A tyrosine on one helix of the target, a DUF4298 domain-containing protein from Streptococcus, lay where the heavy chain (HC) and light chain (LC) of an antibody Fv met, touched by the third loop of each. Around it spread a largely helical surface of hydrophobic patches and acidic side chains. All structures and binding effects described here were predicted by computation, and none was measured.

Target sequence: MREKRIQEMETAFQQQEALMRQVESLLDQLETSQLIFQELLAYYQSPQFLSDMEWADRQESLPFPCGILSQDGFYNFLLERQEVGKSLAEIGKEWSR

Starting Fv: VH: EVQLVESGGGLVQPGGSLRLSCAASGFTFSSYFMSWVRQAPGKGLEWVSVISTRGRAHYADSVKGRFTISRHNSKNTLYLQMNSLRAEDTAVYYCARFSPSRSVWGQGTTVTVSS VL: DIVMTQSPSFLSASVGDRVTITCRASQGIYHFLAWYQQKPGKAPKLLIYAASRLQSGVPSRFSGSGSGTEFTLTISSLQPEDFATYYCQQNEPTTPKTFGQGTKLEIK

The predicted pose of the binder on its target:
């Protein structure tokens, strides 16, 4: 009883510690990528994006990937990113109690 | 082929309840935000509700507190639970997947709220 | 929520006419504006997305312009099949997708 309880709680503690290290690593990556994301968003919202998309539509093929110019790909990404942001805010409130 | 098919409309008395369903096919349903839009007879399109891929819901003020949007991703089905129905809720209800260039609409299901 | 205001609400025109419908957003929505055509008993049909881009299969007599808060749908030479109700819709990623009140276009 006592020994099993301690072993179960130690396992749970180790899982929480591993999760914390993963979260800290992801927070560093999010901070580092923030300026890159803002540049990408500004491009997507700009007339230059529309011009580039029209240009790409006139090409028979391109020698490079241009998935950012897809009509819905980045739009759907933005929707999902906002949802992840809401979830992070909720978790952040819980963790800060 | 991407399809949305609504069902569950009908005649209901004021104060009653009704549950609409929308069966989705031809796309990965769990990867898209889904919406309900309604149109009263002779009137324009009115956004009603949206649900995220994770189930977070948002509502128009006119239905907030009375309607509940939900989804069952493994069944490819969107729902709208409508409670405390009023005459002004009478409309054709459309299920929709909005995107900048590939929005998809169902054919609509009619809800009539009348004594 | 972003309020979309369409004008006119009703328009009477003849085949061959050029018609213009306007849509105003209560706040800036960049180019996230769609135009829909709806005929009685049918679901809305997408005509224009990203304010100015023509949807595949839509005739070139339809065009869209504008950005920010002011948008215009133009039909350069009205055809019999164009008599319908037209809606603008904002689809800015971070907001509920709201519609203008509609413009009913009828034959004179």
């Amino acid at each position: 009883m006592r020994e099993k309880r301690i072993q179960e709680m130690e396992t749970a503690f180790q899982q929480q510690e591993a999760l914390m290290r993963q979260v800290e690593s992801l927070l560093d990556q999010l901070e580092t990528s923030q300026l890159i994301f803002q540049e990408l968003l500004a491009y997507y919202q700009s007339p230059q994006f529309l011009s580039d998309m029209e240009w790409a539509d006139r090409q028979e093929s391109l020698p490079f990937p241009c998935g950012i110019l897809s009509q819905d790909g980045f739009y759907n990404f933005l929707l999902e990113r906002q949802e992840v942001g809401k979830s992070l805010a909720e978790i952040g409130k819980e963790w800060s109690r | 082929e991407v399809q949305l098919v609504e069902s569950g409309g009908g005649l209901v008395q004021p104060g009653g309840s009704l549950r609409l369903s929308c069966a989705a096919s031809g796309f990965t349903f769990s990867s898209y935000f889904m919406s309900w839009v309604r149109q009263a007879p002779g009137k324009g399109l009115e956004w009603v509700s949206v649900i995220s891929t994770r189930g977070r819901a948002h509502y128009a003020d006119s239905v907030k507190g009375r309607f509940t949007i939900s989804r069952h991703n493994s069944k490819n089905t969107l729902y709208l639970q409508m409670n405390s129905l009023r005459a002004e809720d009478t409309a054709v209800y459309y299920c929709a997947r909005f995107s900048p260039s590939r929005s998809v609409w169902g054919q609509g299901t009619t809800v009539t709220v009348s004594s | 929520d972003i309020v979309m205001t369409q004008s006119p609400s009703f328009l009477s025109a003849s085949v061959g006419d050029r018609v213009t419908i306007t849509c105003r957003a209560s706040q800036g929505i960049y180019h996230f504006l769609a135009w829909y055509q709806q005929k009685p008993g049918k679901a809305p049909k997408l005509l224009i997305y990203a304010a100015s881009r023509l949807q595949s299969g839509v005739p070139s007599r339809f065009s869209g312009s504008g950005s920010g808060t002011e948008f215009t749908l133009t039909i350069s030479s009205l055809q019999p099949e164009d008599f319908a109700t037209y809606y603008c819709q904002q689809n800015e990623p971070t907001t509920p997708k709201t519609f203008g009140q509609g413009t009913k276009l009828e034959i004179k």

Residues are numbered sequentially along each chain, not by an antibody convention, and those without an HC or LC label belong to the target. In the starting model, CDR-H3 met the central Tyr75 and the loop residue Asp72, while CDR-H2 faced Glu80, Glu83 and Glu90. CDR-L1 lay against Tyr44 and Gln45, CDR-L2 reached Glu54 and Asp57, and CDR-L3 ran from Tyr75 to Gln82. Each candidate was built on the current lead, initially this Fv, and compared with it.

When LC Tyr30→Ser was introduced, the predicted verdict for binding was essentially no change, and the mutation was not kept. The CDR-L1 tyrosine had rested against Gln45. Serine preserved that contact and added a hydrogen bond to the Gln45 backbone, although neighboring LC His31 lost its bond to the Tyr44 backbone. A ring appeared dispensable here.

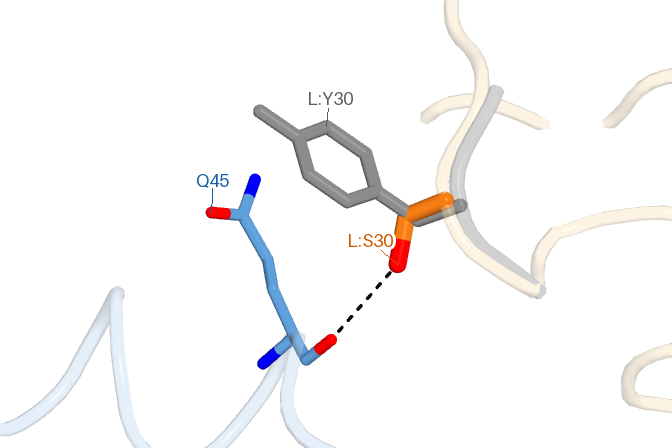
LC Tyr30→Ser beside Gln45, with the old side chain in gray, the new one in orange and target residues in blue. Each close-up shows one of several predicted models, with close polar atoms joined by dashes; some don't hold up in repeat predictions, and the text doesn't count them.

The combination of HC Arg56→Met, LC Tyr49→Phe and LC Arg53→Lys was likely detrimental to binding relative to the current lead, and was discarded. HC Arg56 had formed salt bridges with Glu83 and Glu90, and LC Arg53 with Glu54 and Asp57, while the framework residue LC Tyr49 only grazed Gln71. The candidate could not be placed reliably on the target. Removing a positive charge opposite an acidic helix was a plausible cause, but the mutations were not separated.

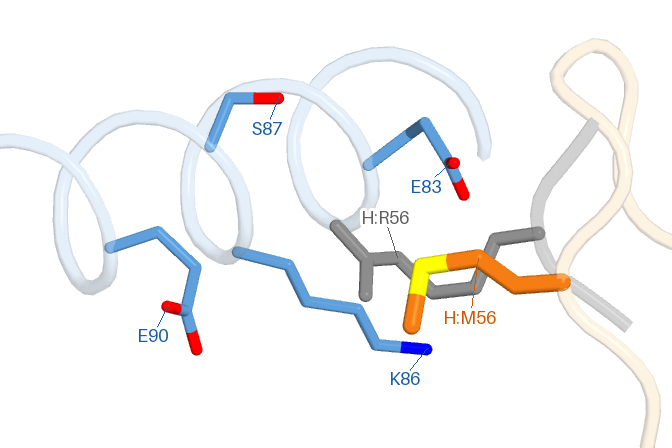
HC Arg56→Met with Glu83, Lys86, Ser87 and Glu90.

Predicted affinity for the HC Tyr32→Gln variant stayed about the same, as did the lead. This CDR-H1 tyrosine had only brushed Asn76, and glutamine found no lasting partner, so there was little to lose.

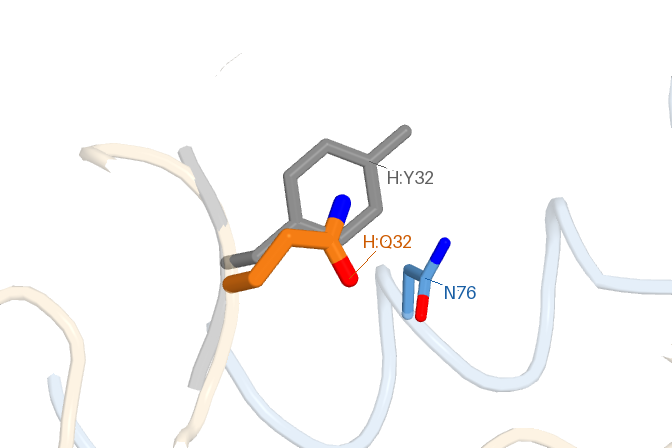
HC Tyr32→Gln near Asn76.

With HC Arg54→Asn in place, the computed verdict was again no change, and the lead stood. The CDR-H2 arginine had been in marginal contact with Glu80 and Ser87, and asparagine remained just within reach of Glu80. A charge so loosely engaged probably contributed little, even beside an acidic residue.

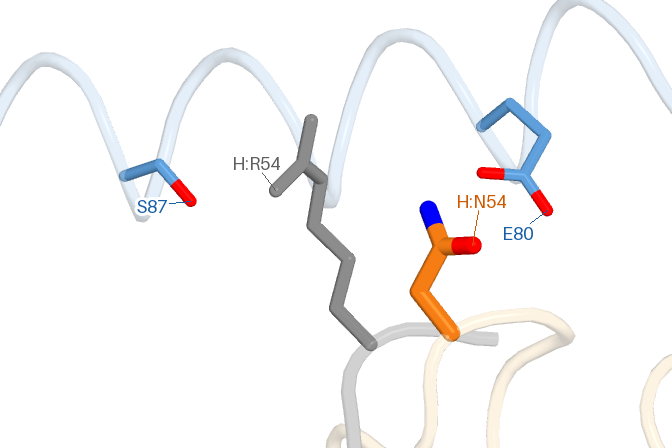
HC Arg54→Asn near Glu80 and Ser87.

Together, HC Phe33→Lys, HC Ser52→His and HC Arg54→His were expected to be detrimental to binding, and were dropped. HC Phe33 in CDR-H1 had packed against Leu79, and HC Ser52 in CDR-H2 had hydrogen-bonded to Glu83. No dependable model of the complex emerged. Lysine is a poor partner for leucine, and histidine may have crowded the serine's place, so either could have been responsible.

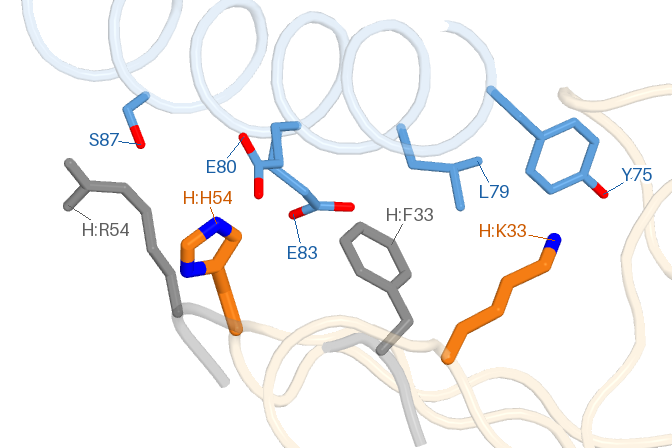
HC Phe33→Lys and HC Arg54→His with Tyr75, Leu79, Glu80, Glu83 and Ser87.

Predicted affinity for the LC Tyr30→Phe variant held level, and the tyrosine stayed. Phenylalanine lay against Gln45 just as tyrosine had, suggesting that the hydroxyl group was no more necessary than the ring.

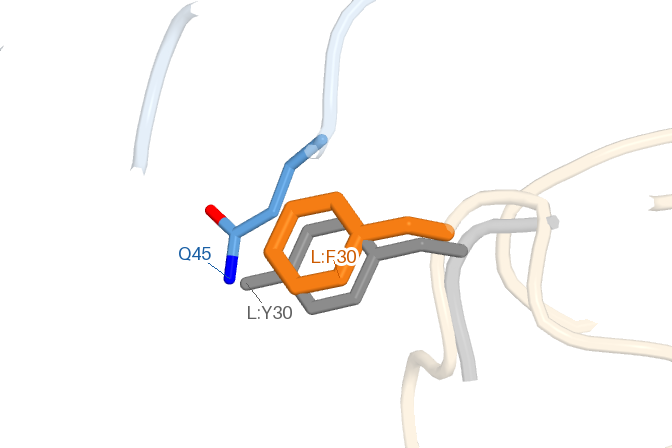
LC Tyr30→Phe beside Gln45.

When HC Phe33→Trp, HC Thr53→Ile and LC Phe32→Tyr were introduced, the predicted verdict was impairment, and the set was rejected. The original residues had, respectively, covered Leu79, hydrogen-bonded to Glu80, and packed against Tyr44 and Tyr75. The candidate's position on the target was uncertain. Isoleucine lacks threonine's hydroxyl, and the enlarged aromatic side chains may have fitted poorly, but no single mutation could be blamed.

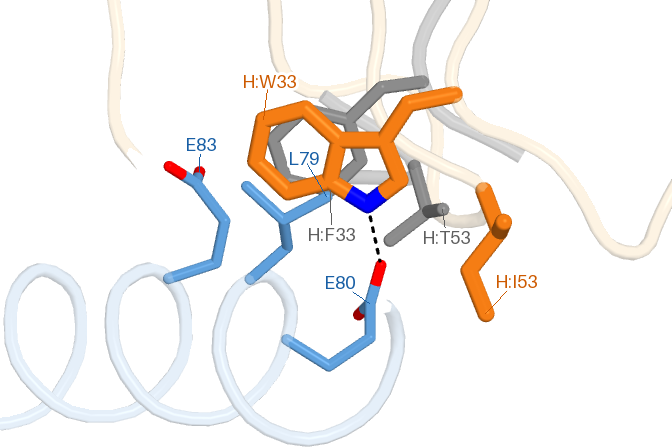
HC Phe33→Trp and HC Thr53→Ile with Leu79, Glu80 and Glu83.

The pair HC Phe33→Gly and HC Ser99→Gly was likely detrimental relative to the current lead, and was set aside. The mutations removed the ring over Leu79 and a CDR-H3 hydroxyl that had bonded to Asp72, and no trustworthy binding arrangement was found. Charged, larger and minimal replacements of HC Phe33 had now all accompanied a setback. This suggested that phenylalanine suited Leu79 well, although it had never been changed alone.

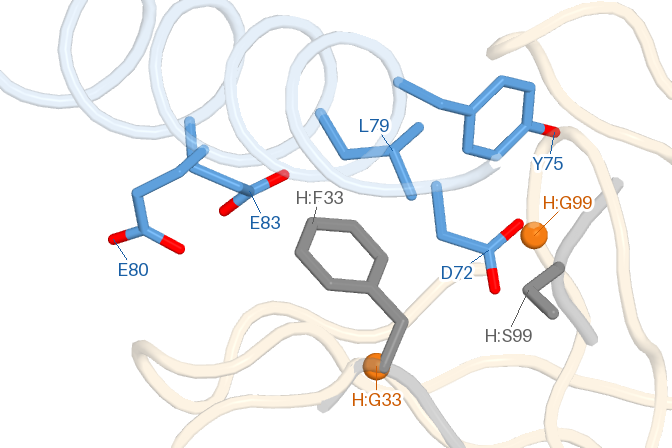
HC Phe33→Gly and HC Ser99→Gly, laid onto the earlier design's pose, with Asp72, Tyr75, Leu79, Glu80 and Glu83.

For the variant carrying HC Tyr32→Ser, HC Arg102→Lys and LC His31→Tyr, predicted affinity stayed much the same, and none was retained. The new LC tyrosine kept histidine's hydrogen bond to the Tyr44 backbone and its packing against Gln45 and Leu50, while also covering Tyr44 and Ser46. In CDR-H3, however, the lysine lay against Gln71 without arginine's salt bridge to Asp72. HC Ser32 remained peripheral to Asn76. Gain and loss may have canceled.

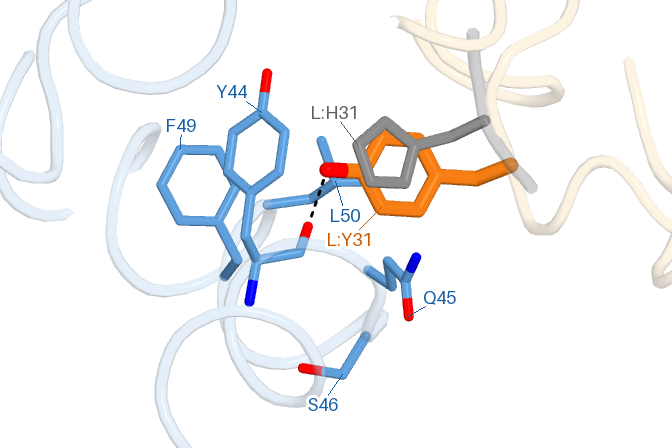
LC His31→Tyr with Tyr44, Gln45, Ser46, Phe49 and Leu50.

Introducing HC Thr53→Phe with LC Ala50→Ser gave a computed verdict of no change, leaving the lead intact. The CDR-H2 position exchanged its hydrogen bond to Glu80 for packing against Leu79, Glu80 and Glu83, apparently an even trade. The CDR-L2 serine only skimmed Leu50 and Met53, adding little to alanine's faint contact with Leu50.

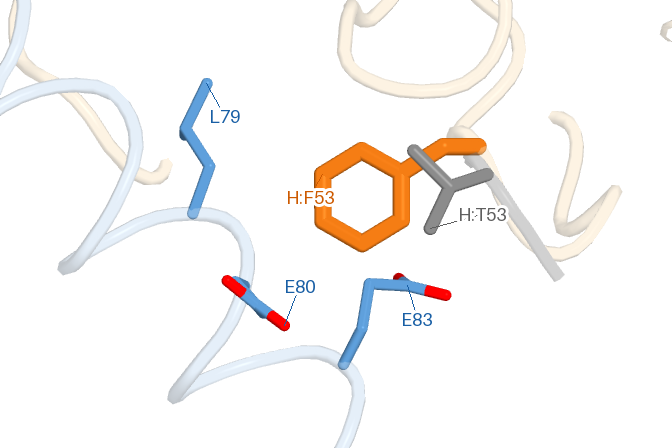
HC Thr53→Phe with Leu79, Glu80 and Glu83.

HC Pro100→Leu was likely beneficial for binding, and this candidate became the current lead. The CDR-H3 proline had rested on Asp72 and Tyr75. Leucine kept the Tyr75 contact and extended to Tyr44 and Phe49, placing a nonpolar side chain among aromatic rings. Fuller burial of this hydrophobic patch was the probable explanation, and because the mutation was made alone, the predicted gain could be assigned to it.

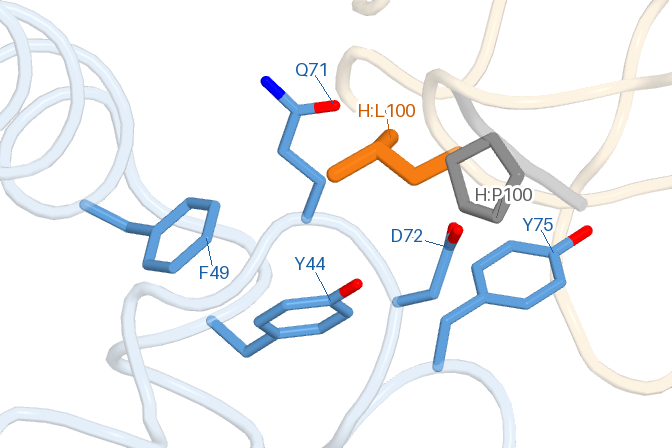
HC Pro100→Leu with Tyr44, Phe49, Gln71, Asp72 and Tyr75.

With HC Ser52→His, HC Arg56→Lys and LC Thr94→Ser, predicted affinity fell sharply, and the candidate was abandoned. Lysine kept the salt bridge to Glu90 but lost arginine's bridge to Glu83, its hydrogen bond to Ser87 and its packing against Glu83 and Lys86. Histidine still touched Glu83, and the CDR-L3 serine kept the backbone hydrogen bond to Gln82 without threonine's packing. The losses centered on HC position 56, hinting that arginine's broad guanidinium group mattered beyond its charge, though the other mutations may have contributed.

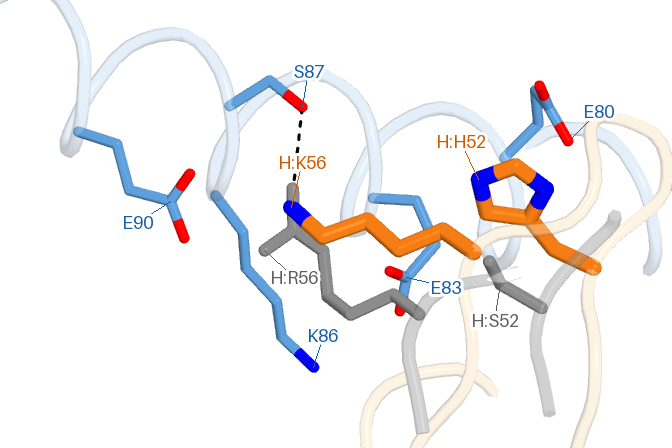
HC Arg56→Lys and HC Ser52→His with Glu80, Glu83, Lys86, Ser87 and Glu90.

When HC Ser99→Gly and LC Glu92→Leu were introduced, the predicted verdict was improvement, and both were carried forward. Glycine gave up the serine's hydrogen bond to Asp72. In CDR-L3, where glutamate had scarcely reached Tyr75, leucine formed a backbone hydrogen bond to it, and adjacent LC Asn91 gained packing and further hydrogen bonding to the same tyrosine. Shedding a negative charge near an acidic target may have helped the loop settle, although credit belonged to the pair. The result also made HC Phe33→Gly the likelier culprit in the earlier double-glycine candidate.

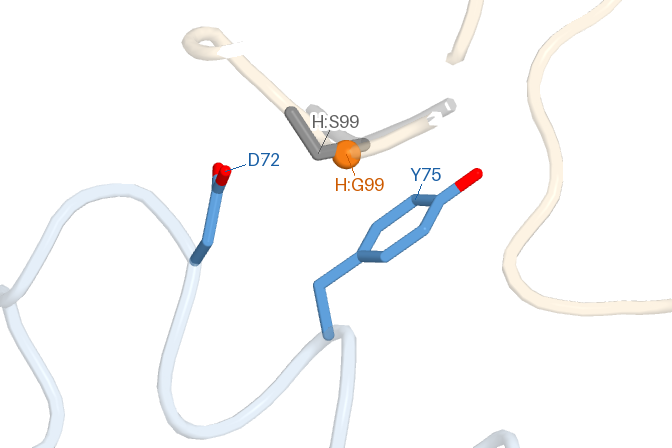
HC Ser99→Gly near Asp72 and Tyr75.

Relative to this lead, HC Leu100→Ile with LC Phe32→Glu was likely detrimental to binding, and neither was adopted. Isoleucine retained leucine's contacts with Phe49 and Tyr75 and added Met53. The CDR-L1 glutamate hydrogen-bonded to Tyr44 but surrendered phenylalanine's packing against Gln45 and Tyr75, while HC Ser101 and HC Arg102 lost their hydrogen bonds to Asp72. A carboxylate in the aromatic cluster could explain the outcome, as could a branched isoleucine disturbing CDR-H3.

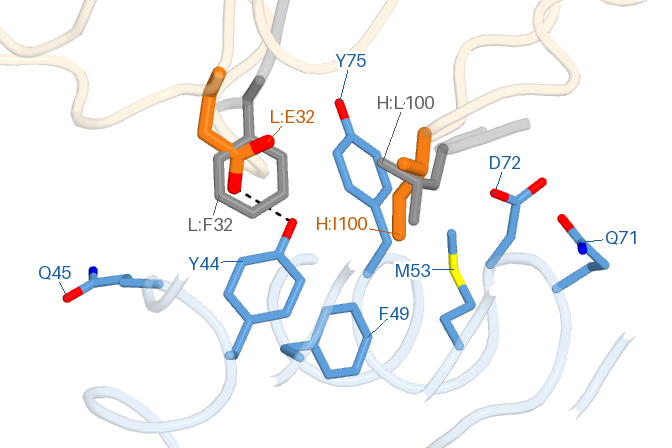
HC Leu100→Ile and LC Phe32→Glu with Tyr44, Gln45, Phe49, Met53, Gln71, Asp72 and Tyr75.

Predicted affinity for the HC Gly99→Leu and HC Ser101→Tyr variant stayed about the same, so the lead was unchanged. Both larger side chains packed against Asp72. Tyrosine preserved the backbone hydrogen bond to that aspartate but lost the one made by serine's hydroxyl. These CDR-H3 positions seemed to accept bulk without profiting from it.

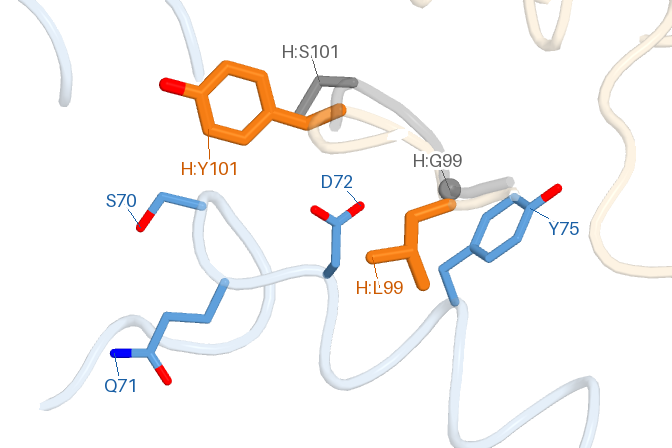
HC Ser101→Tyr and HC Gly99→Leu with Ser70, Gln71, Asp72 and Tyr75.

When HC Phe98→Tyr, LC Tyr30→Leu and LC Ser52→Arg were added, the computed verdict was impairment, and they were discarded. The CDR-H3 tyrosine reached Leu79, the leucine kept the Gln45 contact, and the CDR-L2 arginine packed against Leu50 and formed a salt bridge with Glu54. These contacts did not explain the decline. Losses nearby may have, since LC His31 released the Tyr44 backbone, LC Phe32 left Gln45 and LC Arg53 no longer packed against Glu54.

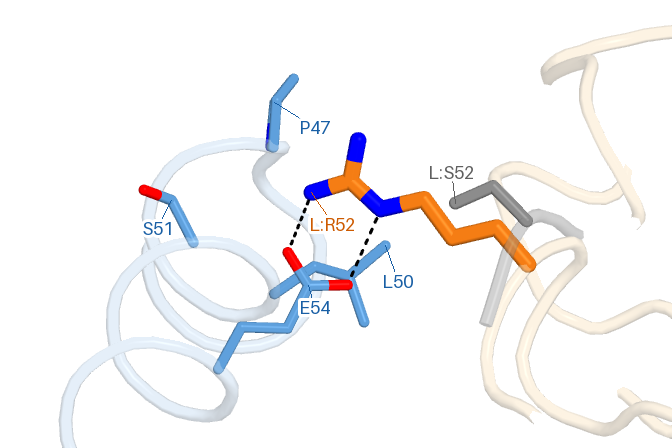
LC Ser52→Arg with Pro47, Leu50, Ser51 and Glu54.

The combination of HC His58→Asp, LC Thr95→Pro and LC Pro96→Ile was likely beneficial for binding, and became the current lead. The direct contacts offered little explanation. The CDR-H2 aspartate lost histidine's hydrogen bonds to Glu83 and Lys86, the proline only brushed Leu79, Gln82 and Lys86, and the isoleucine had no persistent target contact. Elsewhere, HC Arg54 gained packing against Glu83 and HC Arg102 against Asp72, while HC Arg56 came close to the like-charged Lys86. Shifting the proline may have reshaped CDR-L3 favorably, but no mutation was tested alone.

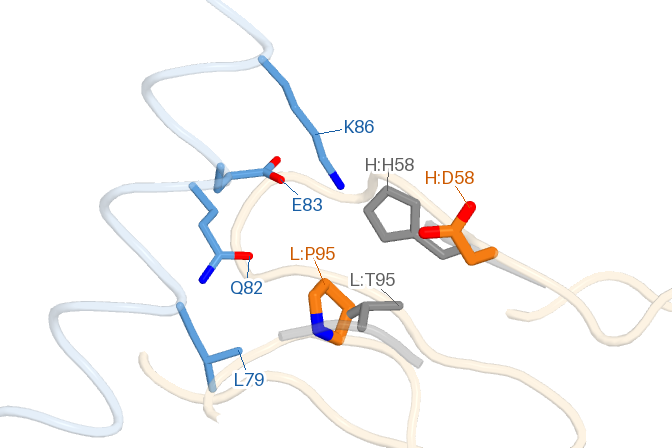
HC His58→Asp and LC Thr95→Pro with Leu79, Gln82, Glu83 and Lys86.

Predicted affinity for LC Tyr30→Phe on this new background stayed about the same, and the mutation was not kept. Either ring packed against Gln45, again suggesting that the hydroxyl was unimportant.

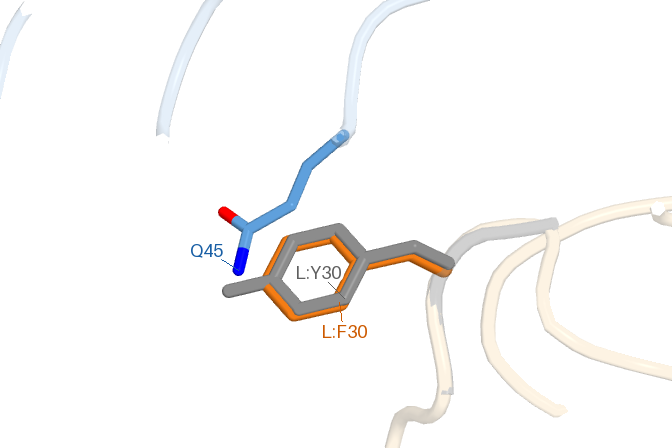
LC Tyr30→Phe against Gln45.

The best design overall therefore carried HC His58→Asp, HC Ser99→Gly, HC Pro100→Leu, LC Glu92→Leu, LC Thr95→Pro and LC Pro96→Ile. It was predicted to bind far better than the starting Fv, with moderate confidence in the modeled interface.

Final Fv: VH: EVQLVESGGGLVQPGGSLRLSCAASGFTFSSYFMSWVRQAPGKGLEWVSVISTRGRADYADSVKGRFTISRHNSKNTLYLQMNSLRAEDTAVYYCARFGLSRSVWGQGTTVTVSS VL: DIVMTQSPSFLSASVGDRVTITCRASQGIYHFLAWYQQKPGKAPKLLIYAASRLQSGVPSRFSGSGSGTEFTLTISSLQPEDFATYYCQQNLPTPIKTFGQGTKLEIK

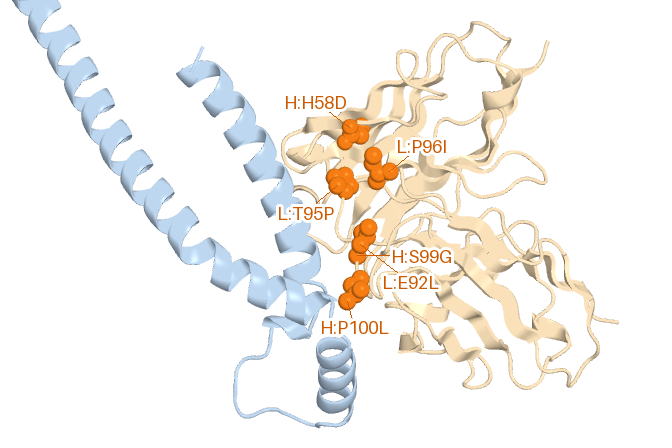
The final complex, with the target in pale blue, the binder in pale orange and side chains that differ from the start as orange spheres.

The predictions favored a binder that surrounded Tyr75 and covered its hydrophobic neighbors. The clearest preference was for leucine over proline at HC 100, reaching Phe49. Phenylalanines at HC 33 and LC 32 covered Leu79 and Tyr44, while LC Asn91, LC Leu92 and LC Pro93 enclosed Tyr75 through hydrogen bonds and packing. Around this core, the favored design held Asp72 with the CDR-H3 backbone and HC Ser101, and met the acidic helices with a small hydroxyl side chain at HC 52 and arginines at HC 56 and LC 53. LC 30 and HC 32 tolerated varied side chains.

The changes to avoid, inferred from combined mutations, were replacing HC Phe33 or HC Arg56, placing histidine at HC 52, and putting a charge into the aromatic cluster at LC 32. Extra bulk or a new salt bridge at the rim brought no predicted gain in the candidates that carried them. The models instead favored close nonpolar packing near Tyr75, with the arginine network on the acidic helix preserved.